Mutating a minibinder against a KfrA domain protein

The target was a KfrA N-terminal DNA-binding domain-containing protein from Betaproteobacteria, possibly just one domain of it. Its site combined a leucine-rich first helix with a largely hydrophobic loop and the helices around that loop.

Target sequence: MLARLLRRLLGRQRPLPPASPEERARRLIAAIDAGGIPLNPIALNRLARELGLEVSRQARPEETVARIRALVARL

Starting minibinder, 91 residues: SFGEYRRFMLNMIKMLRLIERESPEMREDARKFRKLGESLLENVIFIPREDFREVAEVYREIVLKASGRVDKEAVEKALKDYREVMKLLDQ

Predicted starting complex, target first:
């Protein structure tokens, strides 16, 4: 079980062409819409800042997702 | 919620460190799995639900194999944490 899980999850991290913050945001929103489990508010805030958003460390992650979603909808 | 799933992962990492220290037989498996857990927390904003379920299930298996070699109360807490997160996933 452990070896299979490691292969599956690490295999998803194959090198890909560099993705713009906007493309990474689209991928994030798709993952959330597919029911993904949230793990890392720091990485979320980093992506938001790369998109040009001002994000407090104390901001609720749900608000940051909503702001990213609104931005992506305009693309 | 962010907080509940993240808390499970942090508690899992703490327990895996304990297993690494106290169980030579499980040390390498616990180390590998702890590093996976740390990588997920550091690099992954969202993980697919079925992948998270499998993470929790593998953790349970490691804890069960380490039982009898590490503090009994820590094992009981880890199994309680597993049951609670599985309830959360099934909502």
């Amino acid at each position: 079980m452990l070896a299979r899980l490691l292969r599956r999850l690490l295999g998803r991290q194959r090198p890909l062409p560099p993705a713009s913050p906007e493309e990474r945001a689209r991928r994030l929103i798709a993952a959330i819409d597919a029911g993904g489990i949230p793990l890392n508010p720091i990485a979320l805030n980093r992506l938001a800042r790369e998109l040009g958003l001002e994000v407090s460390r104390q901001a609720r992650p749900e608000e940051t997702v909503a702001r990213i979603r609104a931005l992506v909808a305009r693309l | 919620s962010f907080g509940e799933y993240r808390r499970f992962m942090l508690n899992m990492i703490k327990m895996l460190r304990l297993i690494e220290r106290e169980s030579p037989e499980m040390r390498e498996d616990a180390r590998k799995f702890r590093k996976l857990g740390e990588s997920l927390l550091e690099n992954v904003i969202f993980i697919p639900r079925e992948d998270f379920r499998e993470v929790a299930e593998v953790y349970r298996e490691i804890v069960l194999k380490a039982s009898g070699r590490v503090d009994k109360e820590a094992v009981e807490k880890a199994l309680k944490d597993y049951r609670e997160v599985m309830k959360l996933l099934d909502q």

All structures and binding effects here were predicted by a model, and none was measured experimentally.

At the start, the binder loop carrying I45, F46 and I47 lay along the target loop from G36 to N40, making backbone hydrogen bonds to target I37 and L39. Binder helix 1 met the same loop through F2, Y5 and R6. Binder helices 2 and 3 covered target L2, L5, L6 and L9, with acidic side chains reaching target R8 and R12. Each round mutated the best design so far.

Round 1 tested F2->G + E42->N + D51->W on the target: a probable wash in predicted binding. Binder F2 had rested against target P38 through P41 and P61, while glycine only grazed P38. Binder N42 kept the backbone hydrogen bond to target N40. Binder W51 gave up salt bridges to target R8 and R12 and lay against L9 and R12, while binder E54 gained a bridge to R12. Losses and gains may have cancelled, and the starting design stayed.

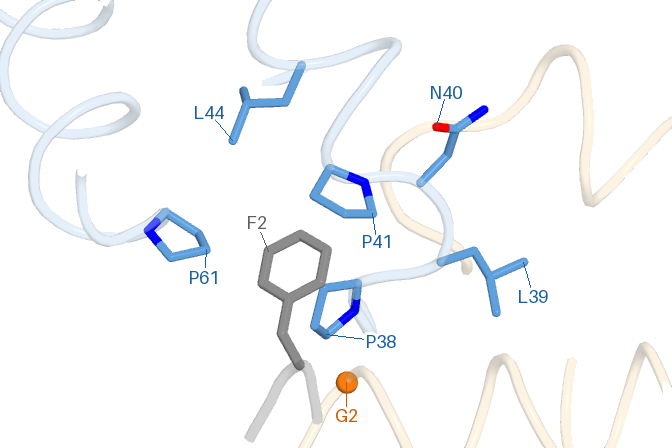
F2->G beside target P38, L39, N40, P41 and P61, with the old side chain gray, the new one orange and target residues blue. Only one of the repeated predictions is pictured each time, with dashes for its possible hydrogen bonds; the text goes by what most predictions agree on, which may be fewer bonds.

Round 2 made the F2->I variant, which was predicted to bind the target worse. No reliable complex emerged, so there were no new contacts to inspect. Isoleucine branches close to the backbone and may have fitted poorly where the flat ring had met target P38 and P61. Binder F2 was kept.

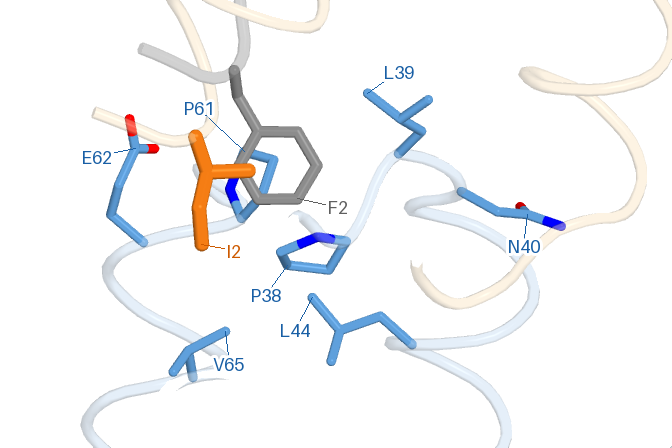
F2->I with target P38, L39, N40, P61 and E62.

In round 3, R6->L + E54->R + L89->E was assessed against the target: a loss in predicted affinity. This variant could not be placed with confidence. Binder R6 had hydrogen-bonded to the backbone of target L39, binder E54 had paired with target R8, and binder L89 had touched target I37. A lost hydrogen bond, repulsion between arginines or a charge beside a hydrophobic group could each have hurt. All three mutations were dropped.

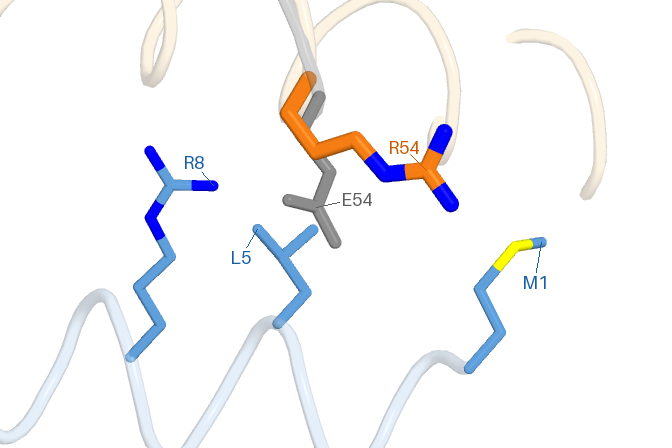
E54->R near target M1, L5 and R8.

With F46->L engineered into the binder in round 4, the target was expected to find it a tighter partner. The phenylalanine had occupied a hydrophobic patch of target L28, I32, G36, I37 and P38. Leucine left P38 and reached A31, perhaps because a smaller aliphatic group settled there more easily. Binder F2 also shifted from target L39, N40 and P41 to E62, gaining a backbone hydrogen bond. This became the best design so far.

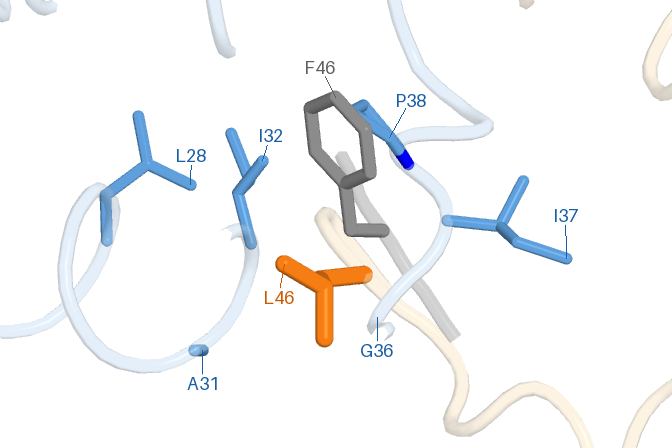
F46->L among target L28, A31, I32, G36, I37 and P38.

Round 5 tried V44->A on the target: probably a wash, by prediction. Binder V44 had leaned on target Q13, whereas alanine only brushed target L39 and N40. The valine contact seemed to be worth little, and the mutation was not kept.

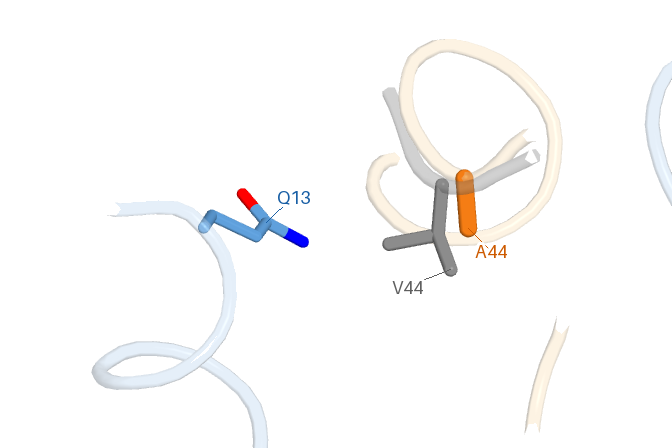
V44->A next to target Q13.

Round 6 brought the L46->P variant, and it was predicted to bind far better. Proline retained the leucine's contacts with target L28, A31, I32, G36 and I37 and recovered P38. Touching P38 could hardly be the whole reason, since phenylalanine had done so too. Proline's ring restricts its own backbone, so it may have held the binder loop in a suitable shape while fitting compactly into the patch. P46 was carried forward.

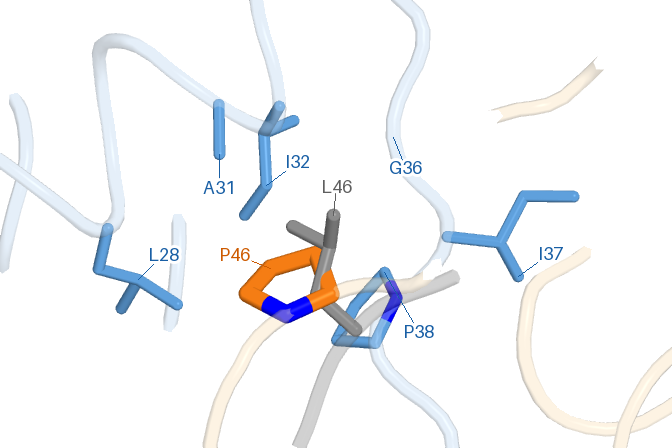
L46->P among target L28, A31, I32, G36, I37 and P38.

Round 7 set F2->W + Y5->L + R6->F against the target: a large loss in computed affinity. Binder W2 spread onto target I32, I37 and V65, and binder L5 still met target I37. Binder F6 stayed on target P41 but could not donate arginine's hydrogen bond to the L39 backbone. That loss or crowding by tryptophan may have been responsible, though neither was isolated. The variant was discarded despite its wider contact at position 2.

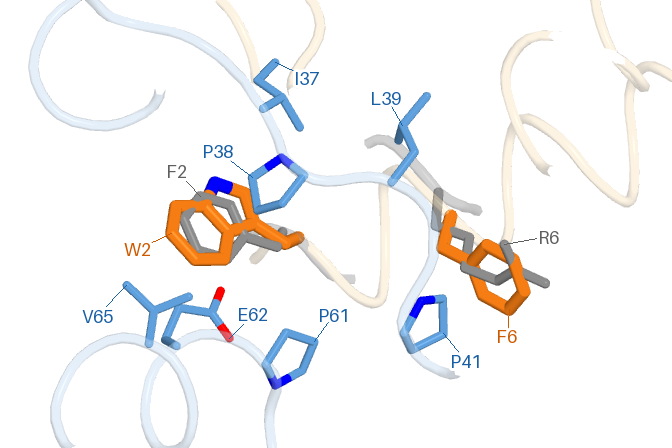
F2->W and R6->F with target I37, P38, L39, P41, P61, E62 and V65.

With L41->F built in for round 8, the target was predicted to find the binder a much looser partner. Leucine and phenylalanine both only skimmed target L39 and N40, so the contacts did not explain the drop. The larger ring may have disturbed the end of binder helix 2. L41 stayed.

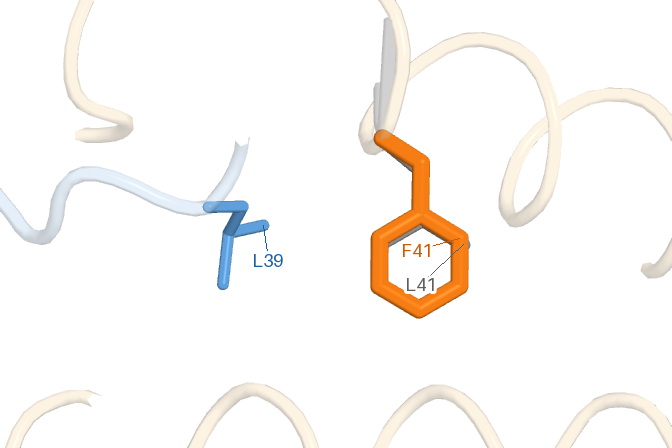
L41->F beside target L39.

Round 9 modelled F33->M + L40->T + E54->D on the target: a probable wash. Binder M33 held target L5 but let go of L2, and binder position 40 remained marginal. The shorter D54 kept the salt bridge to target R8 while losing target R4 and L5, and binder V55 picked up that leucine. This region seemed to tolerate some trimming, but nothing was carried forward.

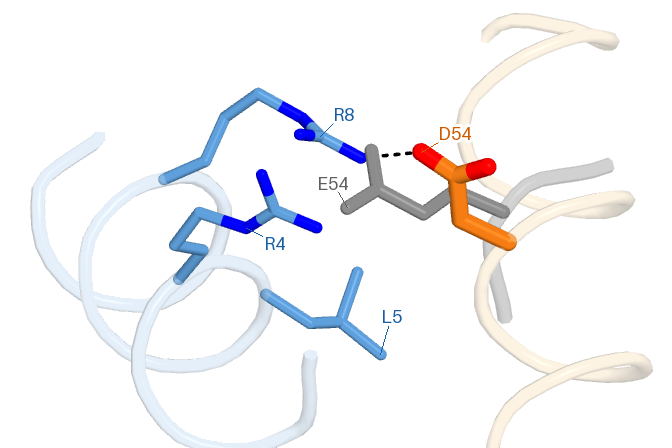
E54->D with target R4, L5 and R8.

The N43->S variant of round 10 was predicted to bind about the same. Either small polar side chain made only glancing contact with target N40, which suggested little to gain or lose. Binder N43 remained.

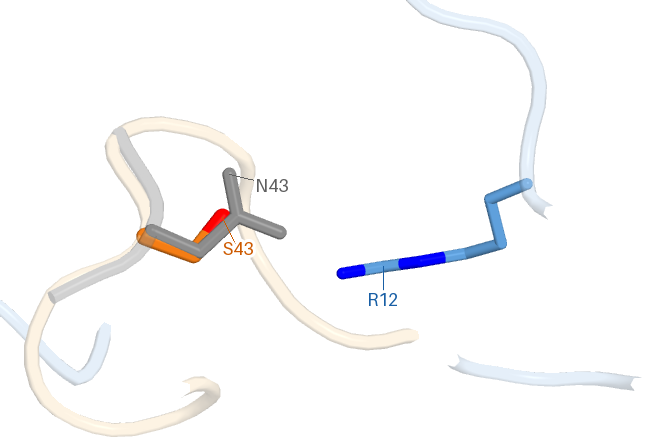
N43->S near target R12.

In round 11, L41->V was assessed against the target: essentially no change in predicted affinity. Valine, like leucine, hardly reached target L39 and N40. Taken with round 8, this suggested that binder position 41 accepted a smaller aliphatic group but not a bulky ring. The mutation was not adopted.

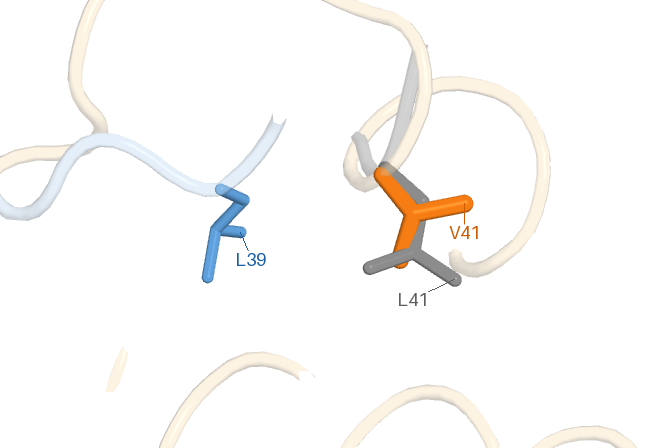
L41->V beside target L39.

With P46->V introduced in round 12, the target was expected to find the binder a looser partner. Valine touched the same target residues as proline, but its neighbours rearranged. Binder R49 left target G35 and I37, while binder L41 and I45 gained backbone hydrogen bonds to the target loop. This fitted the idea that proline contributed loop shape as well as hydrophobic surface. P46 stayed.

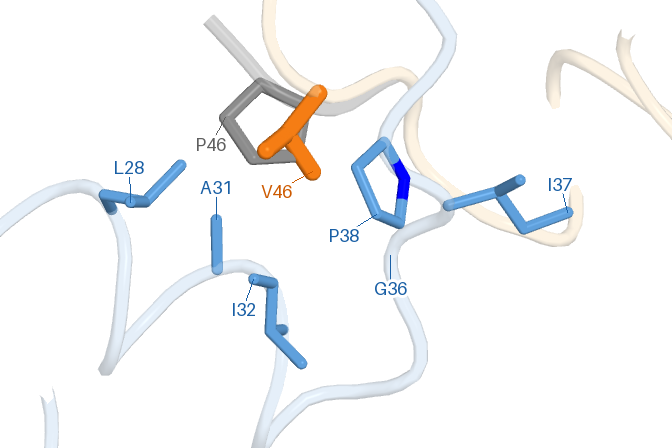
P46->V among target L28, A31, I32, G36, I37 and P38.

Round 13 tested S1->N + F2->L + F33->G on the target: a probable impairment of modelled binding. Binder position 1 still only grazed target E62, and leucine at position 2 preserved the ring's contacts. Binder G33, however, lost the packing against target L2 and L5. Glycine removes hydrophobic cover and tends to destabilize helices, which made it the likeliest cause, although it was never tested alone. The set was dropped.

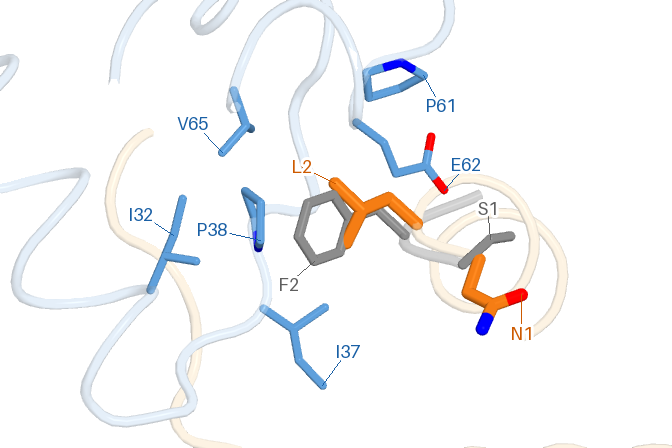
F2->L and S1->N with target I32, I37, P38, P61, E62 and V65.

Round 14 produced the Y5->K + L41->F + P46->G variant, predicted to bind far worse. No dependable bound arrangement was found. The set included the phenylalanine that had fared badly alone, put a charge where binder Y5 had met target I37, and swapped the rigid proline for flexible glycine. Their shares could not be separated, and none was kept.

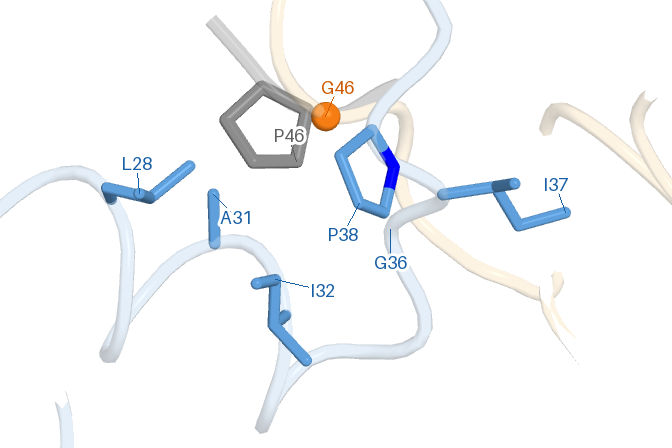
P46->G among target L28, A31, I32, G36, I37 and P38.

Round 15 set F33->L against the target: no real change in computed affinity. Binder L33 kept target L2 and lost L5, which binder V55 now touched. An aromatic ring therefore seemed unnecessary here, in line with the methionine of round 9. The best design so far kept F33.

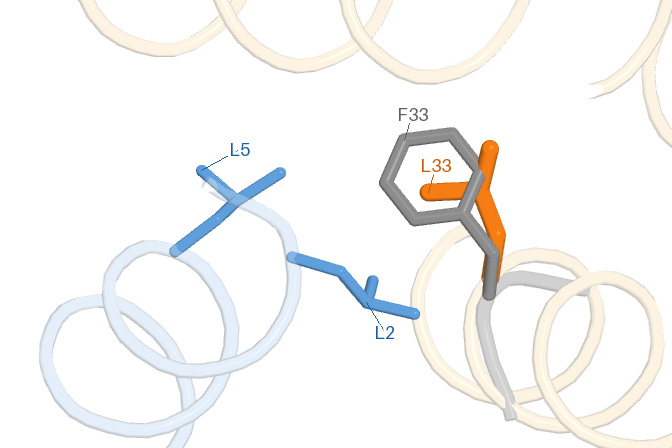
F33->L with target L2 and L5.

With N43->S + V44->D + I47->L engineered in for round 16, the target was predicted to find the binder a tighter partner. Binder S43 lightly touched target R12 and N40. Binder D44 only brushed target L28 and A43, where valine had by then been resting on A43. Binder L47 kept the backbone hydrogen bond to target I37 and the packing on L39, but no longer packed against I37. These contacts did not explain the gain. Serine alone had been neutral, so aspartate near an arginine-rich target, a better leucine fit or the combination may have helped. All three were carried forward.

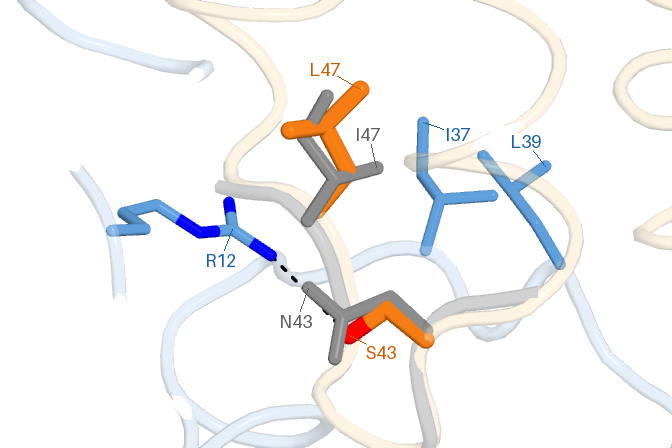
I47->L and N43->S with target R12, I37 and L39.

Round 17 modelled R7->Q on the target: a probable wash. Neither residue at this position in binder helix 1 made lasting contact with the target, which likely explained why removing the charge mattered little. R7 was retained.

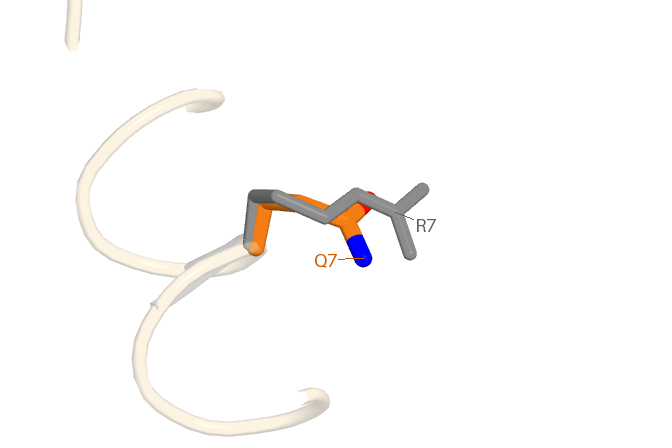
R7->Q, with no target residue close enough to be drawn.

The S23->D variant of round 18 was expected to bind about the same. This binder loop position had no persistent target contact before or after, so the new charge apparently found no partner. It was not kept.

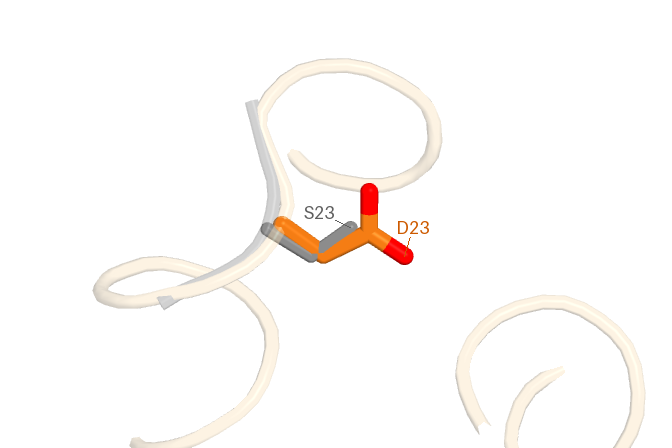
S23->D, with no target residue within drawing range.

The best design overall came from round 16. It carried N43->S + V44->D + F46->P + I47->L relative to the start, was predicted to bind far better, and had a confidently modelled interface.

Final sequence: SFGEYRRFMLNMIKMLRLIERESPEMREDARKFRKLGESLLESDIPLPREDFREVAEVYREIVLKASGRVDKEAVEKALKDYREVMKLLDQ

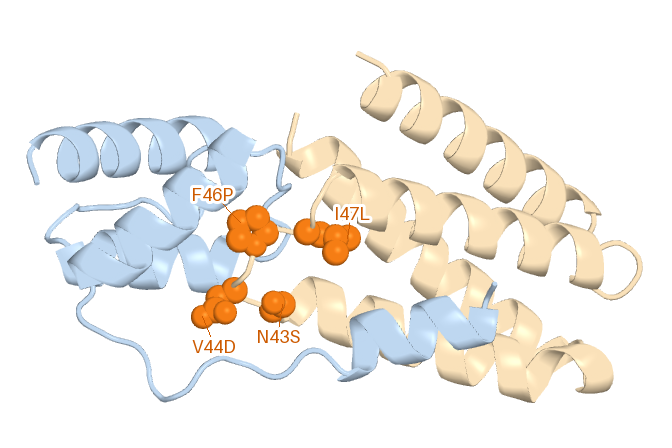
The whole final complex, with the target pale blue, the binder pale orange and side chains that differ from the start as orange spheres.

The predictions favored a binder loop fitted closely to target G36 through L39. Proline was the best residue tried at binder position 46, against target L28, A31 and I32. Beside it, an aliphatic residue at 47 covered target L39 and hydrogen-bonded through its backbone to target I37, with leucine favored in company with binder S43 and D44. Binder Y5, M9 and F52 added hydrophobic cover for target I37 and L39. The favored design also kept binder F2 on target P38 and P61, and binder R6 bonded to the target L39 backbone, although R6 was never changed alone.

Along the target's first helix, the predictions favored hydrophobic cover from binder positions 33, 36 and 58, with phenylalanine or leucine serving at 33, and an acid at binder 54 facing target R8. They argued against isoleucine at binder position 2, phenylalanine at 41 and valine in place of proline at 46. Less certainly, because these came in groups, they also argued against glycine at 33 or 46, a hydrophobic replacement for R6 and a positive charge at 54.